Side-chain swaps in an antibody Fv against a bacterial metallopeptidase family protein

The surface this antibody covers, on a bacterial metallopeptidase family protein, runs along a helix near the N-terminus, through a loop and a short second helix, and onto a strand. It mixes acidic side chains with leucines, valines and a tryptophan. The structures and binding effects described here all come from computation, and none has been measured.

Target sequence: MDRRHFLELVQEVWDGIPEPFASKLENVVLVVEDEPSVELLRSLGLNPSRDTLFGLYQGVPLTQRGATFANHPPDTITIFYRPLVRRYATEQRLRQEIARTIVHEVAHHFGMSETEIRRLGY

Starting Fv: VH: EVQLVQSGAEVKKPGASVKVSCKASGYTFTDSFIHWVRQAPGQGLEWIGYIDPEDGETTYRRKFQGRVTMTADTSTSTVYMELSSLRSEDTAVYYCARRERKEHYFDYWGQGTLVTVSS VL: DVQVTQSPSSLSASVGDRVTITCRSSQSIQNLLLKNRLSWYLHKPGKAPQLLIYEASKRASGVPDRFSGSGSGTDFTLTISSLQPEDFATYYCQQDYRRLATFGQGTKVEIK

Predicted structure:
């Protein structure tokens, strides 16, 4: 699957994420990158020679003192293109895994239990 | 030609419910979403939610969650929007509007249905 | 919530004037495919809204070329190059974030 087709697929999945996850994606920016960097993998305690990453939720750091804005900058979910297309050969499986990746990153960030996520089919 | 034809004007008392219909023609009913938008007197357009006629799945604006119900009848190509626990603030013209599945805009609109909520 | 804010709320103009209306989103509405999910509608009392512009800059079928849209990310503009008598109406921008639509508050264009 080429990158343009993958972008279309990720966008379609993103637009269709249902409640209770949909409301938690307000003010979240979706990004697609080709690969997680070696530096990123190491910073997460992963081995770049063995491990990869399908997606990552990143909040904007709130440690900046003096930021008193009423609105916070949006958080980001990154989906990694090549890890996903290497693992999953069909569009249907890619859709399922992209959705699962987004839901699990959101759930982890917002403290939703793994049991609750599995009960909803993710 | 695509048409969305809505049911006629309604007058309701506070606390009642209203059910507005939107009959679609000129396209395959299940190929598009139907959205609902209202306009109160002197106010702008306010999005309410949408229904997917293919499987009946709905999404409602949080403000309306718990008071609005949308249903679709594929045998008549008709969508219904029911709003319960009516208040005077719900007095508005209610529009249905079509959105093709991969598009992000409303290309065809119903003629509007005036709902008046008064004592 | 992604919000859109229009400016001005109203304006008075004469036939032949150039009219500019702005719409600002609380966050970027450009999607992964670099499409800005912003639309403009014209609305007259007693009539259904009419689509003018989609994807920020594309004219809908049958819309005169005096209507143009521009902008990207968070800042968008509708321009009417030479106002006509039928153009006195209220204009709305509308964004779509994950199929959750939000309209601006509207801009009423009135006869001076």
């Amino acid at each position: 699957m080429d990158r343009r087709h993958f972008l279309e697929l990720v966008q379609e999945v993103w637009d269709g994420i249902p409640e209770p996850f949909a409301s938690k994606l307000e003010n979240v920016v979706l990004v697609v990158e080709d690969e997680p960097s070696v530096e990123l993998l190491r910073s997460l305690g992963l081995n770049p020679s063995r491990d990869t990453l399908f997606g990552l939720y990143q909040g904007v750091p709130l440690t900046q003192r003096g930021a008193t804005f009423a609105n916070h900058p949006p958080d980001t979910i990154t989906i990694f293109y090549r890890p996903l297309v290497r693992r999953y050969a069909t569009e249907q499986r890619l859709r399922q895994e992209i959705a699962r990746t987004i839901v699990h990153e959101v759930a982890h960030h917002f403290g939703m239990s793994e049991t609750e996520i599995r009960r909803l089919g993710y | 030609e695509v048409q969305l034809v809505q049911s006629g004007a309604e007058v309701k008392k506070p606390g009642a419910s209203v059910k507005v219909s939107c009959k679609a023609s000129g396209y395959t009913f299940t190929d598009s979403f139907i959205h609902w938008v209202r306009q109160a007197p002197g106010q702008g357009l306010e999005w309410i939610g949408y229904i997917d006629p293919e499987d009946g799945e709905t999404t409602y604006r949080r403000k309306f969650q718990g008071r609005v119900t949308m249903t679709a009848d594929t045998s008549t190509s008709t969508v219904y929007m029911e709003l319960s626990s009516l208040r005077s603030e719900d007095t508005a013209v209610y529009y249905c509007a079509r959105r093709e599945r991969k598009e992000h805009y409303f290309d065809y609109w119903g003629q509007g249905t005036l709902v008046t909520v008064s004592s | 919530d992604v919000q859109v804010t229009q400016s001005p709320s109203s304006l008075s103009a004469s036939v032949g004037d150039r009219v500019t209306i702005t719409c600002r989103s609380s966050q970027s509405i450009q999607n992964l495919l670099l499409k800005n999910r912003l639309s403009w509608y014209l609305h007259k009392p007693g009539k259904a809204p009419q689509l003018l512009i989609y994807e920020a800059s594309k004219r809908a079928s049958g819309v005169p070329d005096r209507f143009s849209g521009s902008g990207s990310g968070t800042d968008f503009t509708l321009t009417i190059s030479s106002l006509q008598p039928e153009d006195f109406a209220t204009y709305y921008c509308q964004q779509d974030y994950r199929r959750l639509a939000t309209f601006g508050q509207g801009t009423k264009v009135e006869i001076k």

HC and LC mark the binder's heavy and light chains, and residues without a prefix belong to the target. Numbering is sequential along each chain and follows no antibody scheme.

At the start, CDR-L1 lies against the first helix and the strand. LC Asn31 touches Gln11, LC Leu32 and LC Leu33 supply nonpolar contacts, and LC Arg37 pairs with Asp15. In CDR-L3, LC Tyr97 and LC Arg98 hydrogen-bond to the target's backbone. HC Lys102 forms a salt bridge with Glu12, while the framework residues HC Arg62 and LC Asp1 meet Glu26. Each variant is built on the best design so far and compared with it.

When LC Asn31→Asp is applied, predicted binding to the target strengthens. This CDR-L1 residue rests against Gln11 in either form, keeping its size while gaining a negative charge. LC Arg37 now also touches Gln11, whereas LC Tyr97 loses its hydrogen bonds to the backbone of Leu25 and Val28, and LC Arg98 stops packing against Ala22. These shifts do not readily explain the gain. The swap is carried forward.

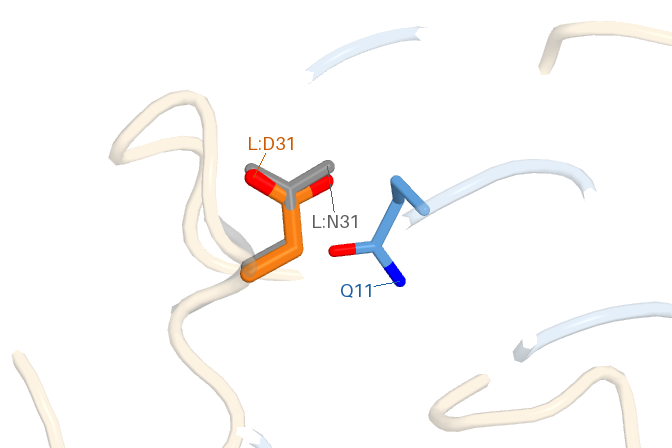
LC Asn31→Asp beside Gln11, with the old side chain in gray, the new one in orange and the target in blue. In every panel, a dashed line is a polar contact in that particular model; only those that persist from model to model count as bonds in the text.

Swapping in LC Arg98→Asn is predicted to leave the Fv a far weaker binder. In CDR-L3, the arginine lies against Trp14 and Leu25, but with asparagine the complex cannot be modelled reliably, so there are no new contacts to read. A short, neutral amide probably cannot cover the nonpolar surface that arginine's long side chain reaches. Arginine stays.

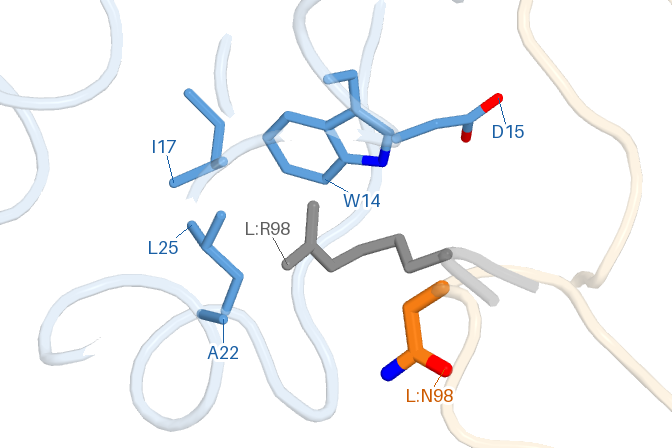
LC Arg98→Asn, laid onto the earlier design's pose, with Trp14, Asp15, Ile17, Ala22 and Leu25.

As long as LC Arg37→Tyr is included, the binder is expected to fall far short of the best design so far. This CDR-L1 arginine leans on Gln11 and forms a salt bridge with Asp15, and the tyrosine variant has no dependable placement on the target. Losing the charge pair is a likely cause, and a rigid ring may also fit poorly where a flexible chain sits. The swap is dropped.

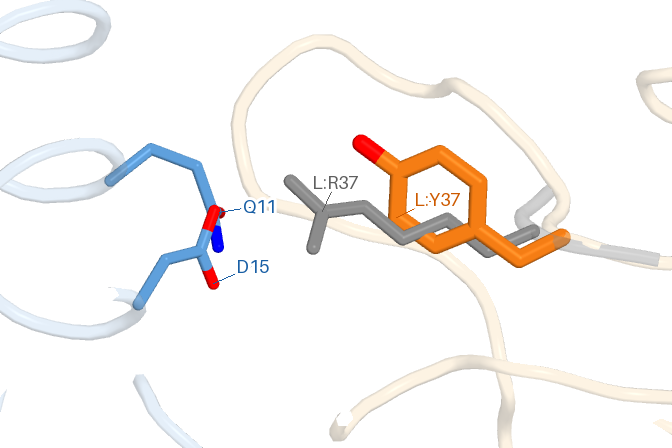
LC Arg37→Tyr with target residues Gln11 and Asp15.

In the modelled complex, HC Glu100→Lys is an affinity-enhancing change. Neither residue makes a lasting contact with the target from this CDR-H3 position, so any explanation is indirect. Reversing the charge may suit a surface that carries Glu8, Glu12 and Asp15, or it may alter how the loop sits. The lysine joins LC Asp31 in the design.

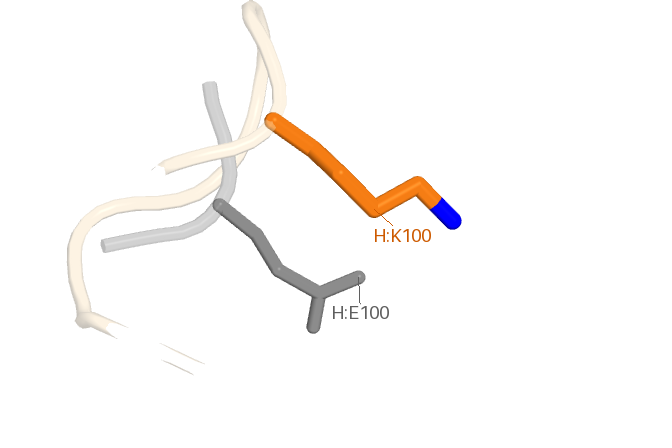
HC Glu100→Lys, with no target residue close enough to be drawn.

When LC Arg98→Asn is applied to this updated design, computed binding weakens sharply. Here the arginine rests against Trp14, Asp15 and Leu25 and hydrogen-bonds to the backbone of Ala22, while asparagine again yields no trustworthy arrangement of the complex. Extra positive charge in CDR-H3 apparently cannot stand in for those local interactions, and arginine is retained.

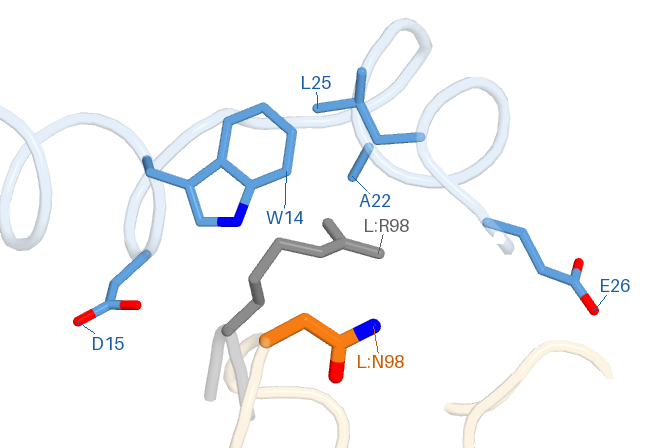
LC Arg98→Asn, superimposed on the earlier design's pose, near Trp14, Asp15, Ala22, Leu25 and Glu26.

Swapping in HC Lys102→Asn/LC Arg98→Lys is expected to make the Fv a much weaker binder. HC position 102, in CDR-H3, only grazes Glu12 before and after. LC Lys98 keeps the Trp14 contact but gives up packing against Asp15 and Leu25, and its hydrogen bonding moves from the backbone of Ala22 to that of Leu25 and Glu26. LC Arg99 also picks up Gly16. Positive charge alone may be insufficient at LC position 98, but the HC swap removes a charge too, so the loss cannot be assigned to either. Neither is kept.

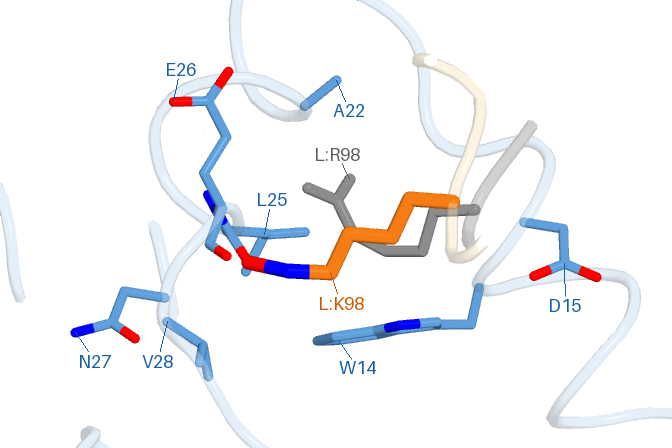
LC Arg98→Lys among target residues including Trp14, Asp15, Ala22, Leu25 and Glu26.

With LC Leu33→Gln included, the binder is predicted to underperform the best design so far. The CDR-L1 leucine sits against Leu7 and Glu8 on the first helix. Glutamine still touches Glu8 but trades the Leu7 packing for a hydrogen bond to that residue's backbone, and LC Arg98 loses contact with Asp15. An amide must shed water to make such a bond, which plausibly makes it a poor exchange for leucine against leucine. LC Leu33 remains.

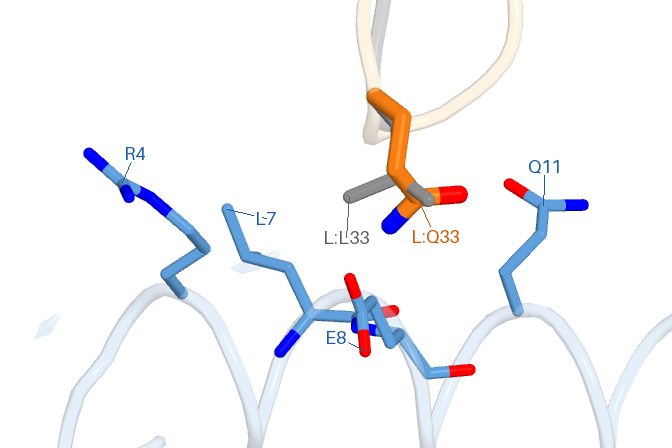
LC Leu33→Gln with Arg4, Leu7, Glu8 and Gln11 of the target.

For the binder in complex with the target, LC Leu100→Arg is computed to enhance affinity. Neither side chain holds a steady contact from this CDR-L3 position. Elsewhere, HC Lys102 regains its salt bridge with Glu12 and LC Tyr97 gains a hydrogen bond to Trp14, while LC Arg98 comes away from Leu25. The benefit could come from these adjustments or from longer-range attraction to the acidic surface. The swap is carried forward.

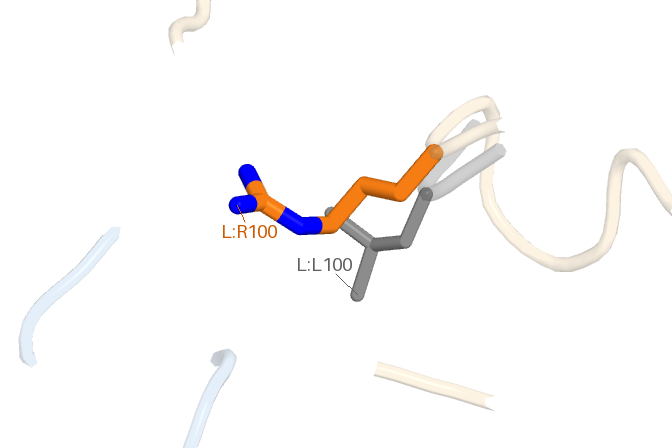
LC Leu100→Arg, with no target residue near enough to appear.

When LC Arg37→Lys is applied, the modelled hold on the target weakens. Lysine preserves the salt bridge with Asp15 but loses the packing against Gln11. LC Arg98 returns to Leu25 and LC Arg100 pairs with Glu19, yet the variant still falls behind. Together with the tyrosine result, this suggests that the site uses arginine's reach and broad, flat end as well as its charge. Arginine is kept.

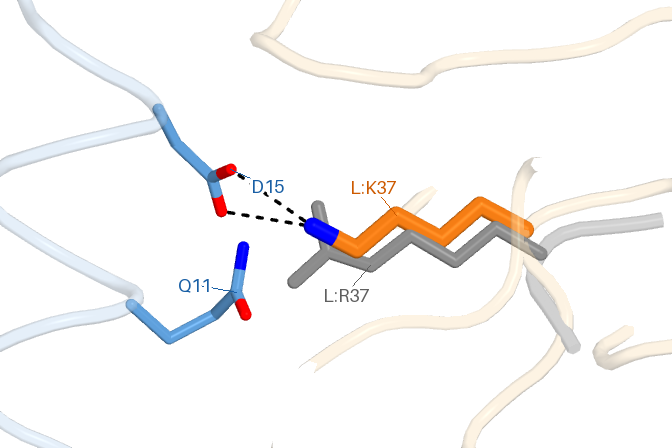
LC Arg37→Lys next to Gln11 and Asp15.

Swapping in LC Asp31→Tyr/LC Arg99→Asn leaves a far weaker binder in the prediction. The tyrosine only brushes Gln11, where aspartate packs against it, and in CDR-L3 the asparagine still touches Asp15 but offers it no positive charge. Other packing appears, including LC Leu32 against Leu7. However, LC Arg37 leaves Gln11, and hydrogen bonds are lost from LC Gln27 to the Asn27 backbone and from LC Tyr97 to Trp14. Added bulk, lost charge or both could be responsible, and the pair is discarded.

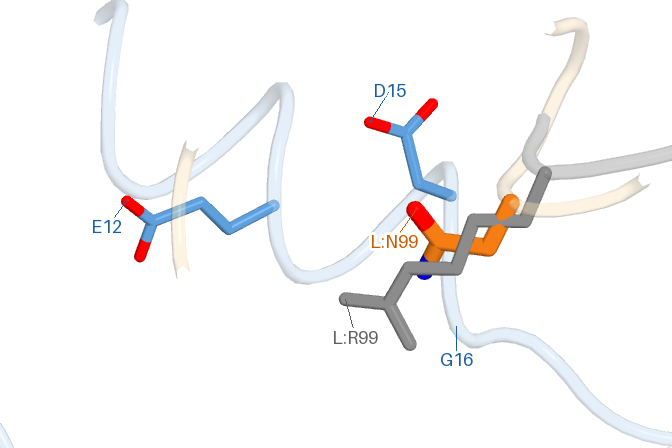
LC Arg99→Asn with target residues Glu12, Asp15 and Gly16.

As long as LC Leu32→Ile is included, the binder is expected to track the best design so far closely. This CDR-L1 leucine spans helix and strand, touching Val10, Gln11, Leu30, Val31 and Val32. Isoleucine gives up Val31 and Val32, adds Leu7 and keeps the main-chain hydrogen bond to Gln11, while LC Gln27 loses its bond to the Asn27 backbone. The patch seems to accept either shape of an equally large nonpolar side chain. With no clear gain, leucine stays.

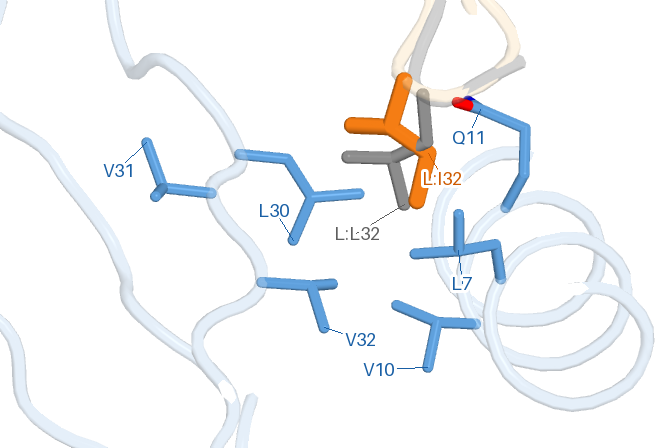
LC Leu32→Ile amid Leu7, Val10, Gln11, Leu30, Val31 and Val32.

In the computed complex, LC Leu32→Val/LC Arg99→Pro is a strongly affinity-reducing change. The smaller valine loses Val10 and Val31 and gains Leu7, retaining the other contacts. Proline loses the arginine's contact with Asp15, although LC Arg100 gains a salt bridge with Glu19. Valine may underfill the patch, and proline removes a charge while constraining the CDR-L3 backbone. Both variants that replace LC Arg99 fare badly, but neither isolates it. These swaps are left out.

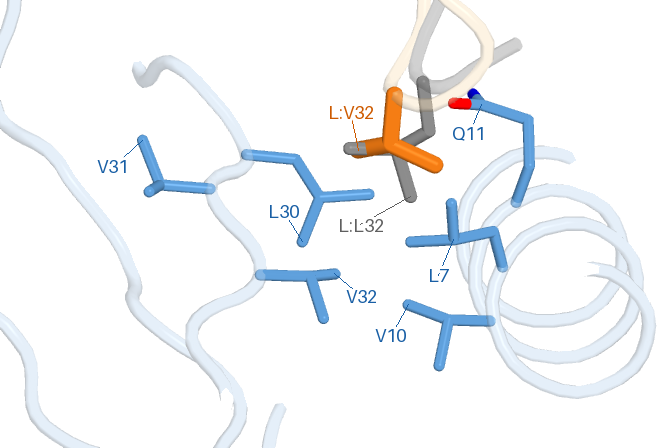
LC Leu32→Val with Leu7, Val10, Gln11, Leu30, Val31 and Val32.

When HC Arg99→Lys/LC Tyr97→Arg is applied, binding is predicted to strengthen. HC position 99, in CDR-H3, has no persistent target contact with either residue. In CDR-L3, the tyrosine's hydrogen bond to Trp14 gives way to bonds from arginine to the backbone of Leu25, Glu26 and Val28. LC Arg98 regains Leu25, and LC Gln27 shifts its bond from the backbone of Asn27 to that of Glu26. Arginine is well suited to donating hydrogen bonds to clustered carbonyls, which offers a plausible explanation, though the two swaps are not tested separately. Both are carried forward.

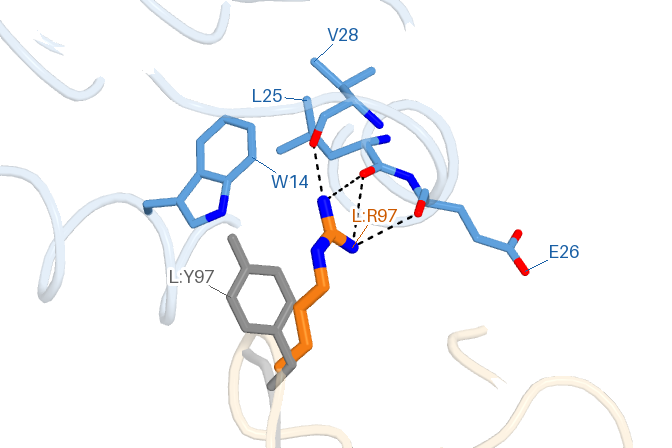
LC Tyr97→Arg beside Trp14, Leu25, Glu26 and Val28.

Swapping in LC Gln27→Lys is expected to leave the Fv about as good a binder as before. From CDR-L1, both side chains hydrogen-bond to Asn27 and to the backbone of Glu26. Either long donor seems to serve, and the added charge brings no evident benefit. Glutamine stays.

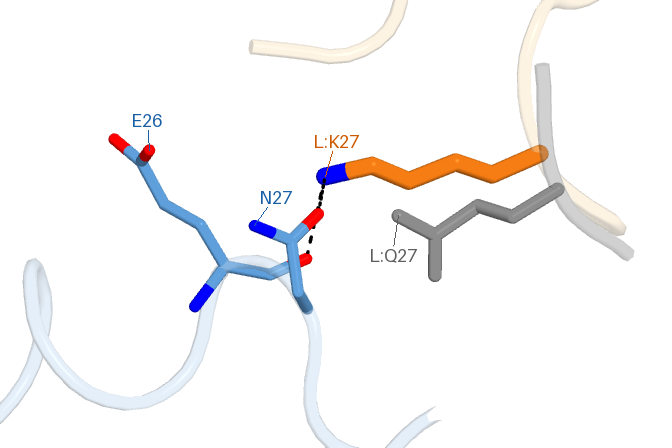
LC Gln27→Lys with target residues Glu26 and Asn27.

The best design overall carries HC Arg99→Lys/HC Glu100→Lys/LC Asn31→Asp/LC Tyr97→Arg/LC Leu100→Arg. It is predicted to bind far better than the starting Fv, and its interface is modelled with confidence.

Final Fv: VH: EVQLVQSGAEVKKPGASVKVSCKASGYTFTDSFIHWVRQAPGQGLEWIGYIDPEDGETTYRRKFQGRVTMTADTSTSTVYMELSSLRSEDTAVYYCARKKRKEHYFDYWGQGTLVTVSS VL: DVQVTQSPSSLSASVGDRVTITCRSSQSIQDLLLKNRLSWYLHKPGKAPQLLIYEASKRASGVPDRFSGSGSGTDFTLTISSLQPEDFATYYCQQDRRRRATFGQGTKVEIK

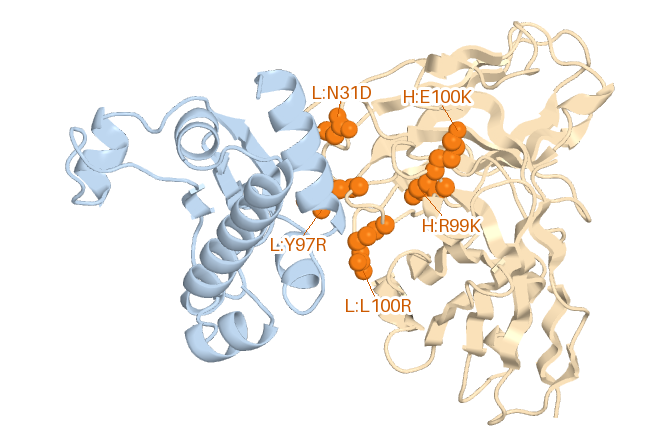
The whole final complex, with the target in pale blue, the binder in pale orange and side chains that differ from the start as orange spheres.

For this target, the predictions favor an interface carried mostly by CDR-L1 and CDR-L3, with HC Arg62 and LC Asp1 meeting Glu26 from the framework. In CDR-L1, they favor aspartate at LC position 31, leucine or isoleucine at LC position 32 between helix and strand, leucine at LC position 33 against Leu7, and arginine at LC position 37 to reach both Gln11 and Asp15. LC position 27 accepts glutamine or lysine. In CDR-L3, the clearest preference is for LC Arg98 against Trp14 and Leu25. LC Arg97 on the target's backbone and LC Arg99 beside Asp15 also look favorable, though that evidence comes from paired swaps.

Positive charge just outside the contact area, at HC position 100 and LC position 100, is favored as well, but the results at LC positions 27 and 31 show that more positive is not always better. The changes to avoid are shortening LC Arg98, replacing LC Arg37 even with lysine, and making LC Leu33 polar.